Biochemist: This site on tRNA-specific adenosine deaminase from Gammaproteobacteria mixes greasy and aromatic side chains with charges and exposed backbone. How does a nanobody cover the nonpolar parts while leaving the polar groups satisfied?

The target sequence is: MYEIENVDTIWMRHAIALAAHAEIIGEISVGAVLIQNGKLISYGWNSSIICHDPSAHAEIVALRTGGKVLGNYRLLGTTLYVTLEPCMMCIGAIIHARVYRLVCGAKNSKTEQRSWLKNTLRHPMNNHHVFLTTGVLEKECAYQLNKFFKRQRKT

The starting nanobody is: EVQLVESGGGLVQPGGSLRLSCAASGFDFSSYLMSWVRQAPGKGLEWVATISGILDITDYVDSVKGRFTISRDNAKKSLYLQMNSLRAEDTAVYYCAKIETEGGRFSLDYRGQGTLVTVSS

Computed backbone of the complex, before any changes:
Amino acid sequence: MYEIENVDTIWMRHAIALAAHAEIIGEISVGAVLIQNGKLISYGWNSSIICHDPSAHAEIVALRTGGKVLGNYRLLGTTLYVTLEPCMMCIGAIIHARVYRLVCGAKNSKTEQRSWLKNTLRHPMNNHHVFLTTGVLEKECAYQLNKFFKRQRKT
Amino acid sequence: EVQLVESGGGLVQPGGSLRLSCAASGFDFSSYLMSWVRQAPGKGLEWVATISGILDITDYVDSVKGRFTISRDNAKKSLYLQMNSLRAEDTAVYYCAKIETEGGRFSLDYRGQGTLVTVSS
Repeated sequence: MYEIENVDTIWMRHAIALAAHAEIIGEISVGAVLIQNGKLISYGWNSSIICHDPSAHAEIVALRTGGKVLGNYRLLGTTLYVTLEPCMMCIGAIIHARVYRLVCGAKNSKTEQRSWLKNTLRHPMNNHHVFLTTGVLEKECAYQLNKFFKRQRKT
Repeated sequence: EVQLVESGGGLVQPGGSLRLSCAASGFDFSSYLMSWVRQAPGKGLEWVATISGILDITDYVDSVKGRFTISRDNAKKSLYLQMNSLRAEDTAVYYCAKIETEGGRFSLDYRGQGTLVTVSS
């Protein structure tokens, strides 16, 4: 039977394709898509190097564009797909944007990243809690990221 | 209002081919995942294939891989299913479906009336 996991896989493949574009232009291979009620609202890929903007992560680009499309800085009822578990900056943005659900591909390289991510999203001090799904196409997302870092070591 | 109209079904011999079409209106077609689902006589709905709107990323149930091809034309707001090497077990009413999601759940409530495919010698 077709399940929500099948839908998540399709959207994560979208994010992977966007991450591949980031790699081609010399960025870290991370992509993101923002979905609301099944509709693709916005997307992004890592742009920090090209834009000279330390905050221009795939997640932030997707959230900024999503705000413009929805006409609101609160992105209620949205699901954000990202190929790499987000950093602290992006988690803050995701919570502040009131994203309903976060779906992640690859783990961050830190040993406590998944526990830290879950605890941060569900911290009692937050005024909004984000549902978390992890590990979607994890091996593909991790391979893509490792290919980028291998390329950087050659230069 | 969302409208989905399937066509192209019919009677075909095993090993034959059919091409199903779906005309969509009333929503932003290119922004949604679109699926074909089918219902064999006396059975529940079975998912067949899904295609994304912009990048044409596809997925298929294992039983049809290599035989069926899902495609879409966003300019015409049309969804297609090319069915080759048809088998008796492909006999079903085929529905075009718009995939909606909310809160980590999805819905197939937006589908057409269906088109009957009968595979029989």

Structural biologist: Every structure and binding effect here is computed, and none is measured. Numbering runs sequentially along each chain, without an antibody scheme. Initially, the binder's CDR1 meets target G38 to L40 plus I10 and W11, CDR2 lies around target H14, and CDR3 reaches the target's N-terminal stretch.

Biochemist: What does Y32W in the binder's CDR1 do?

Structural biologist: Predicted binding is essentially unchanged, so the starting design remains the current lead. Tryptophan keeps tyrosine's packing against target G38 and K39 and reaches N37, while binder T101 picks up target I4. The extra contact brings no evident benefit.

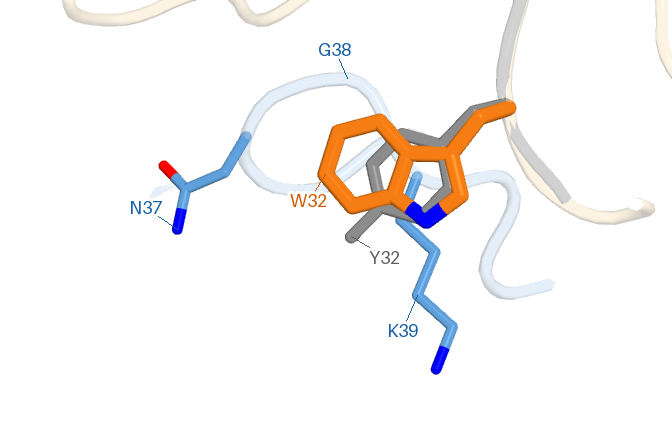
Y32W beside target N37, G38 and K39, with the old side chain gray, the new one orange and target residues blue. Only one of the repeated predictions is pictured each time, with dashes for its possible hydrogen bonds; a bond that most other predictions lack is treated as absent in the text.

Biochemist: And I54L/F106Y together with L55F, making I54L/L55F/F106Y?

Structural biologist: The modelled interaction gets stronger, and this mutant becomes the current lead. In CDR2, position 54 trades target L40 for H14 and Y43, and F55 extends beyond target H14 to A17 and L18. In CDR3, Y106 keeps target V7, leaves Y2, E3 and I4, and hydrogen-bonds to Y81. Target Y2 also switches from binder T50 to L45. Broader helix coverage and the new hydroxyl may both help, but their effects aren't separated.

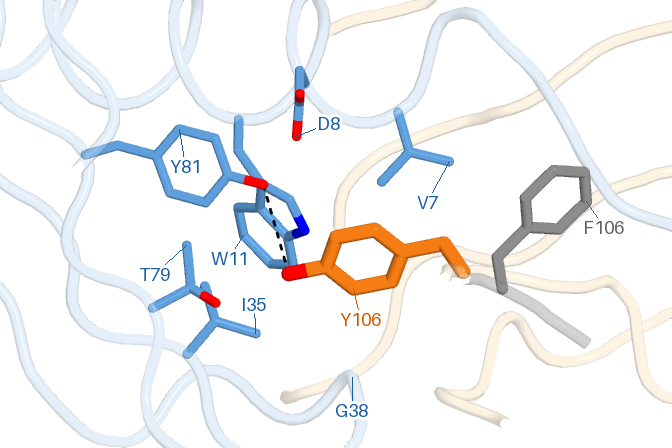
F106Y among target residues including V7, W11 and Y81.

Biochemist: How does F55G/Y106T compare with that?

Structural biologist: It gives a large predicted loss. The binder can't be placed reliably, so I can only infer that removing both rings sacrifices packing on the target helix and the reach to target Y81.

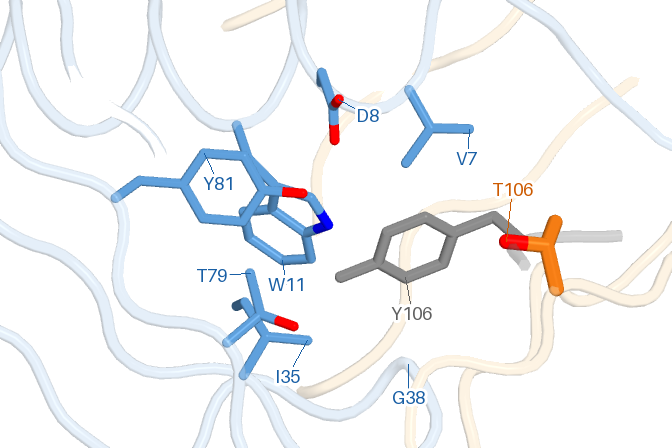
Y106T laid onto the earlier design's pose, near target V7, W11 and Y81.

Biochemist: What about F55R alone?

Structural biologist: It is far inferior by the score, with no trustworthy binding geometry. A flexible, charged side chain probably suits target A17 and L18 poorly compared with a phenyl ring.

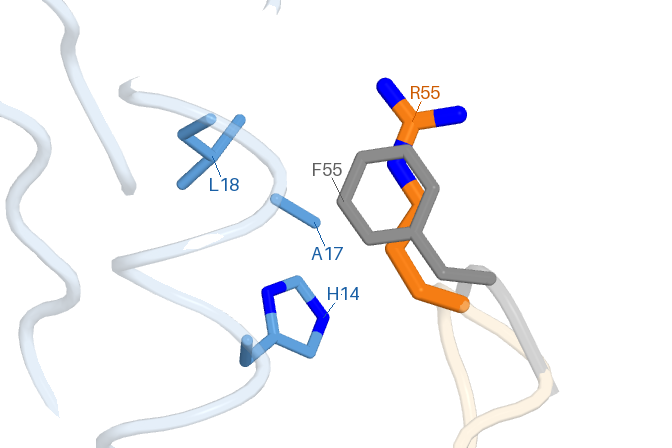
F55R laid onto the earlier design's pose, beside target H14, A17 and L18.

Biochemist: And F55W?

Structural biologist: The modelled interaction gets weaker, though less drastically. Its placement is uncertain too. Tryptophan is still aromatic, so its bulk or shape may fit that helical patch less well.

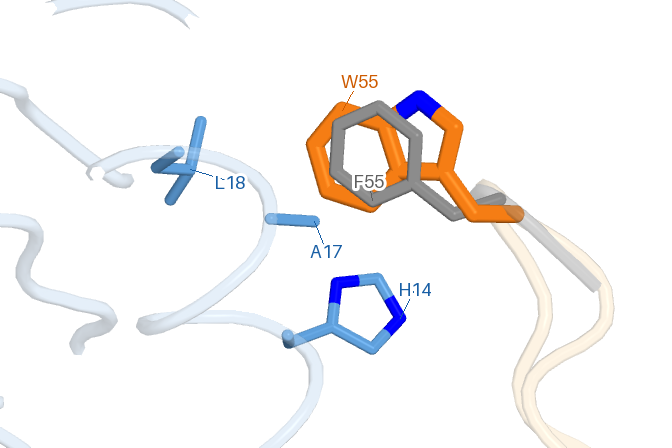
F55W with target H14, A17 and L18.

Biochemist: Back in CDR1, what happens with L33M?

Structural biologist: Predicted binding falls sharply. Leucine rests against target I10 and W11, whereas the mutant has no dependable placement. Methionine is also hydrophobic, which suggests that leucine's compact, branched shape matters.

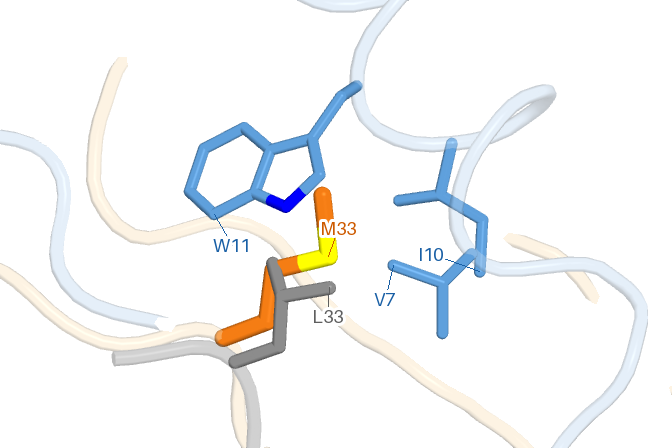
L33M near target V7, I10 and W11.

Biochemist: How does Y32E fare?

Structural biologist: That is another large predicted loss, and the complex is unresolved. Glutamate might seem a natural partner for target K39, but a possible charge pair apparently can't replace a ring lying against G38 and K39.

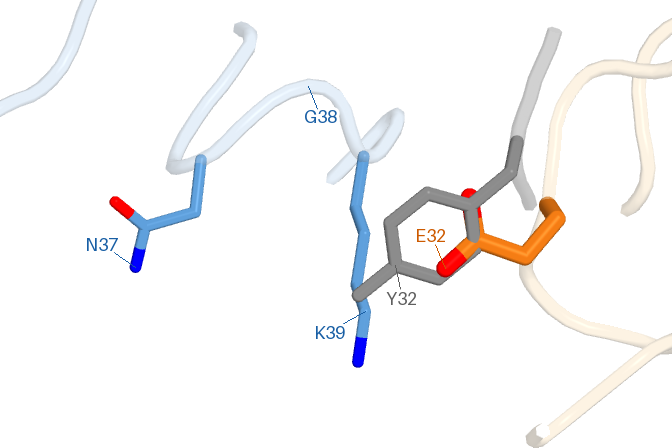
Y32E beside target N37, G38 and K39.

Biochemist: What about I99V in CDR3?

Structural biologist: It is superior by the score and is carried forward. Isoleucine packs against target I4 and V7, while valine, a carbon smaller, only grazes V7 and G38. The contacts don't explain the gain.

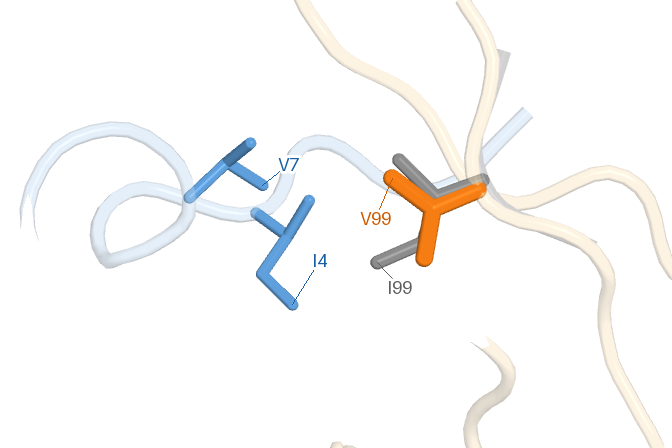
I99V next to target I4 and V7.

Biochemist: And L33A/E102S/Y106F?

Structural biologist: The modelled interaction gets much weaker, with no reliable arrangement. Alanine trims the side chain covering target I10 and W11, and position 106, against target I4 and V7 in the current lead, loses its hydroxyl. Binder E102 has no consistent partner to lose. I suspect L33A, but it isn't isolated.

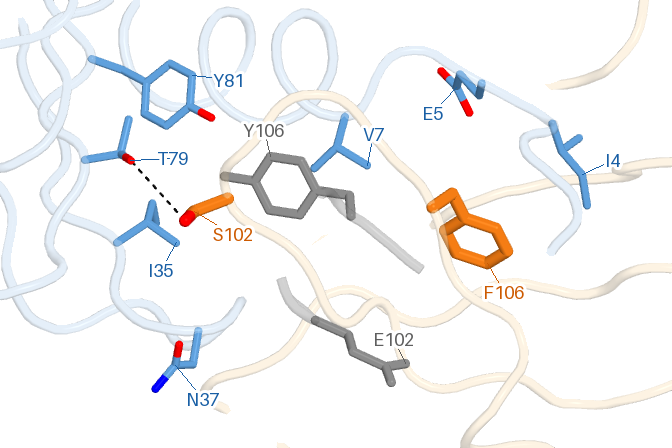
Y106F and E102S with target residues including I4, V7, N37 and Y81.

Biochemist: What comes of L33Y/F55W/Y106L?

Structural biologist: A large predicted loss, again without a credible placement. This mutant alters packing at target I10 and W11, at H14, A17 and L18, and at I4 and V7. F55W is already unfavorable alone, and the others' shares are unknown.

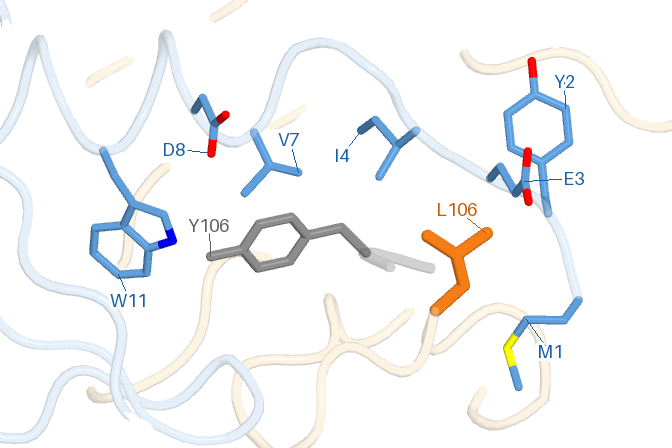
Y106L laid onto the earlier design's pose, near target I4, V7 and W11.

Biochemist: What does R105K/L108A do in CDR3?

Structural biologist: It brings a predicted gain and becomes the current lead. Neither old residue holds a steady contact. Now K105 meets target E3, and A108 nestles against target Y2 and I4, with a backbone-to-backbone hydrogen bond to Y2. Binder Y106 adds a similar bond to target I4 and packs against W11, while binder V99 settles on target V7. The smaller alanine may let the backbones approach and pair like strands, though lysine could contribute too.

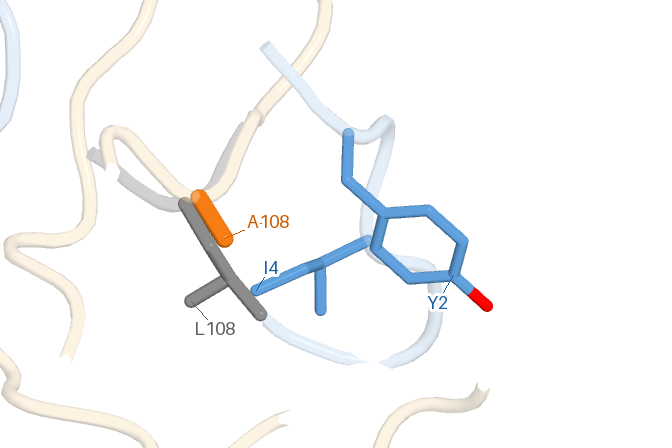
L108A beside target Y2 and I4.

Biochemist: And S31L/Y32E/S107I?

Structural biologist: That mutant is far inferior by the score, and its docking is uncertain. In the current lead, S31 contacts target K39 and L40, Y32 covers target G38 and K39, and S107 touches target M1. Y32E could be enough to explain this, given its effect alone.

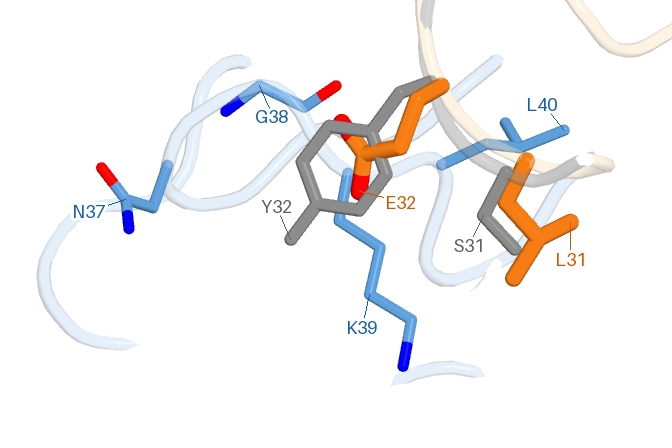
S31L and Y32E laid onto the earlier design's pose, alongside target N37 to L40.

Biochemist: How about Y106K/A108P?

Structural biologist: The modelled interaction weakens greatly. K106 forms a salt bridge with target E3 but gives up the packing on V7 and W11 and the hydrogen bonds to I4 and Y81. P108 loses hold of target Y2 and I4. Proline restricts the backbone and lacks an amide hydrogen, so it may disrupt the pairing. New contacts from binder E102 to target I35 and N37 don't compensate.

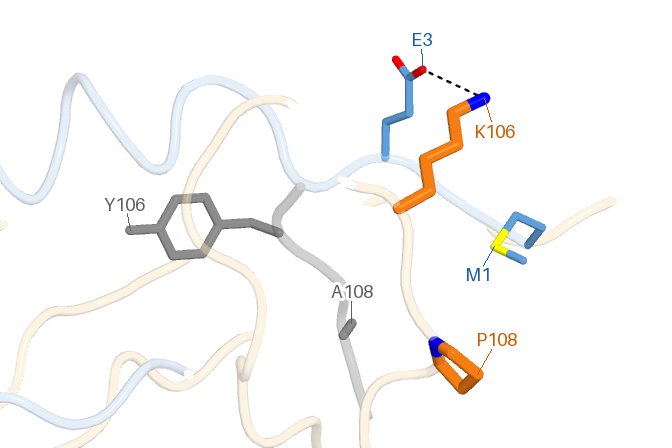
Y106K and A108P near target M1 and E3, with the old binder laid onto the new pose.

Biochemist: What does S31L do by itself?

Structural biologist: It is about level by the score, so the current lead keeps serine. Leucine retains the packing on target K39 and the backbone hydrogen bond with L40, which needs no particular side-chain group. Binder L54 loses a hydrogen bond to target H14 at little apparent cost.

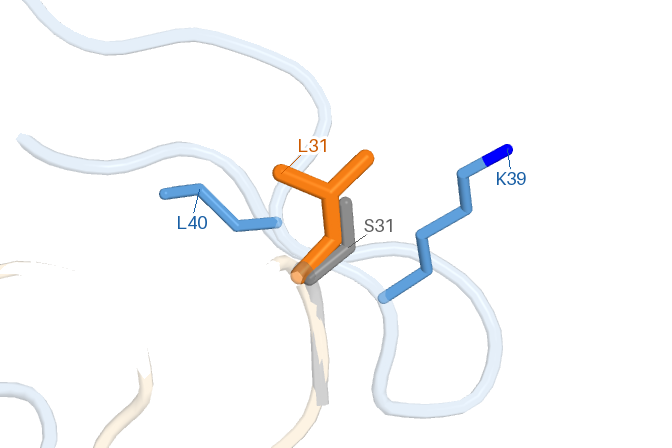
S31L with target K39 and L40.

Biochemist: And F55L/Y106F/A108L?

Structural biologist: Restoring those starting residues causes a large predicted loss. L55 keeps target H14 but misses A17 and L18. F106 touches only target Y2, and L108 has no stable partner. Both the helix coverage and the CDR3 backbone pairing suffer.

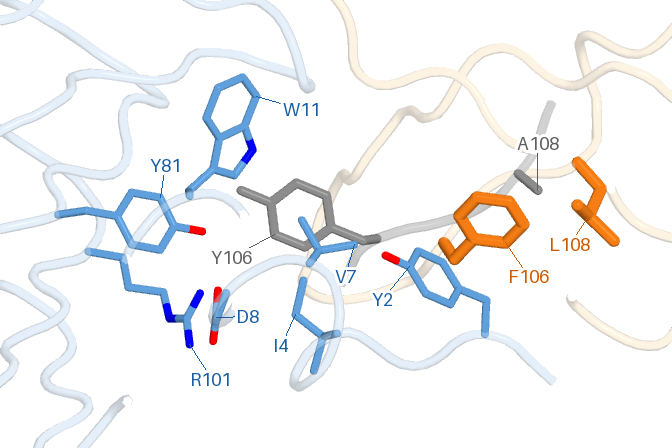
Y106F and A108L among target residues including Y2, I4, W11 and Y81.

Biochemist: What about I54L reversed instead, as L54I/Y106F/A108L?

Structural biologist: This is also far inferior by the score. I54 shifts from target H14 to L40, F106 lies on target Y2 and V7 without tyrosine's hydrogen bonds, and L108 disengages. Target Y2 moves from binder L45 and W47 back to T50. Keeping F55 is not enough, and the shared CDR3 substitutions are plausible culprits in both mutants.

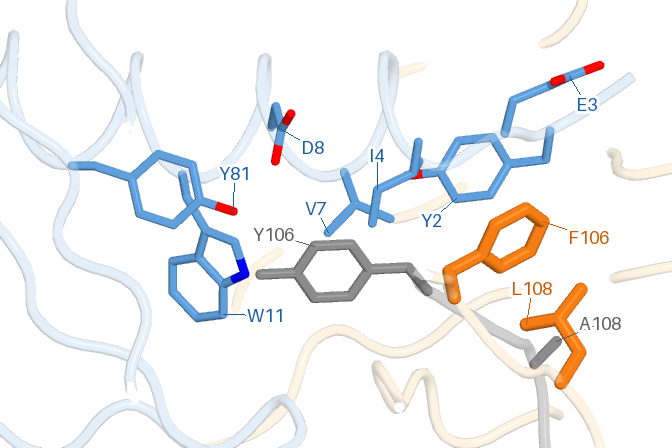
Y106F and A108L with target residues including Y2, V7 and Y81.

Biochemist: What happens with E100S in CDR3?

Structural biologist: The modelled interaction gets stronger, and the substitution is kept. Either residue only brushes target N37 and G38, but neighboring binder T101 gains a hydrogen bond to N37. A small, neutral side chain may help indirectly by letting the loop settle.

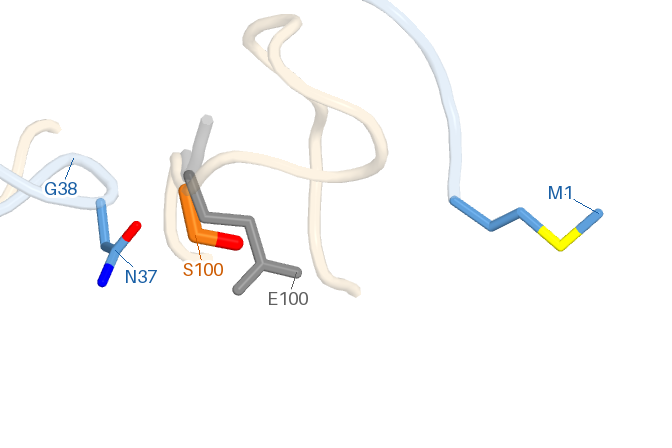
E100S near target M1, N37 and G38.

Biochemist: Which design is best overall?

Structural biologist: The one carrying I54L/L55F/I99V/E100S/R105K/F106Y/L108A. It is far superior to the start by the score, with a confidently predicted interface.

Its sequence is: EVQLVESGGGLVQPGGSLRLSCAASGFDFSSYLMSWVRQAPGKGLEWVATISGLFDITDYVDSVKGRFTISRDNAKKSLYLQMNSLRAEDTAVYYCAKVSTEGGKYSADYRGQGTLVTVSS

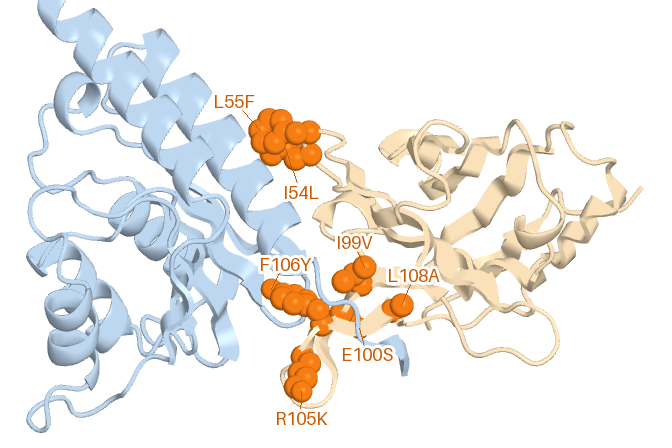
The whole final complex, with the target pale blue, the binder pale orange and side chains that differ from the start as orange spheres.

Biochemist: So what does this target want from a binder?

Structural biologist: The predictions favor well-fitted hydrophobic side chains along the helix: leucine at binder position 33 against target I10 and W11, and phenylalanine at 55 across target H14, A17 and L18, with binder L54 alongside. Position 32 suits an aromatic ring against target G38 and K39, near binder D28's salt bridge to that lysine. Position 31 bonds through its backbone and accepts serine or leucine.

In CDR3, they favor Y106, which packs on target V7 and W11 and hydrogen-bonds to Y81, together with a small A108. Their backbones pair with target I4 and Y2, while binder K105 forms a salt bridge with target E3. Compact V99 and S100 are preferred too.

Avoid glutamate at 32, methionine at 33, and arginine or tryptophan at 55. Be wary of replacing Y106 or putting leucine or proline at 108, although that evidence comes only from combined substitutions.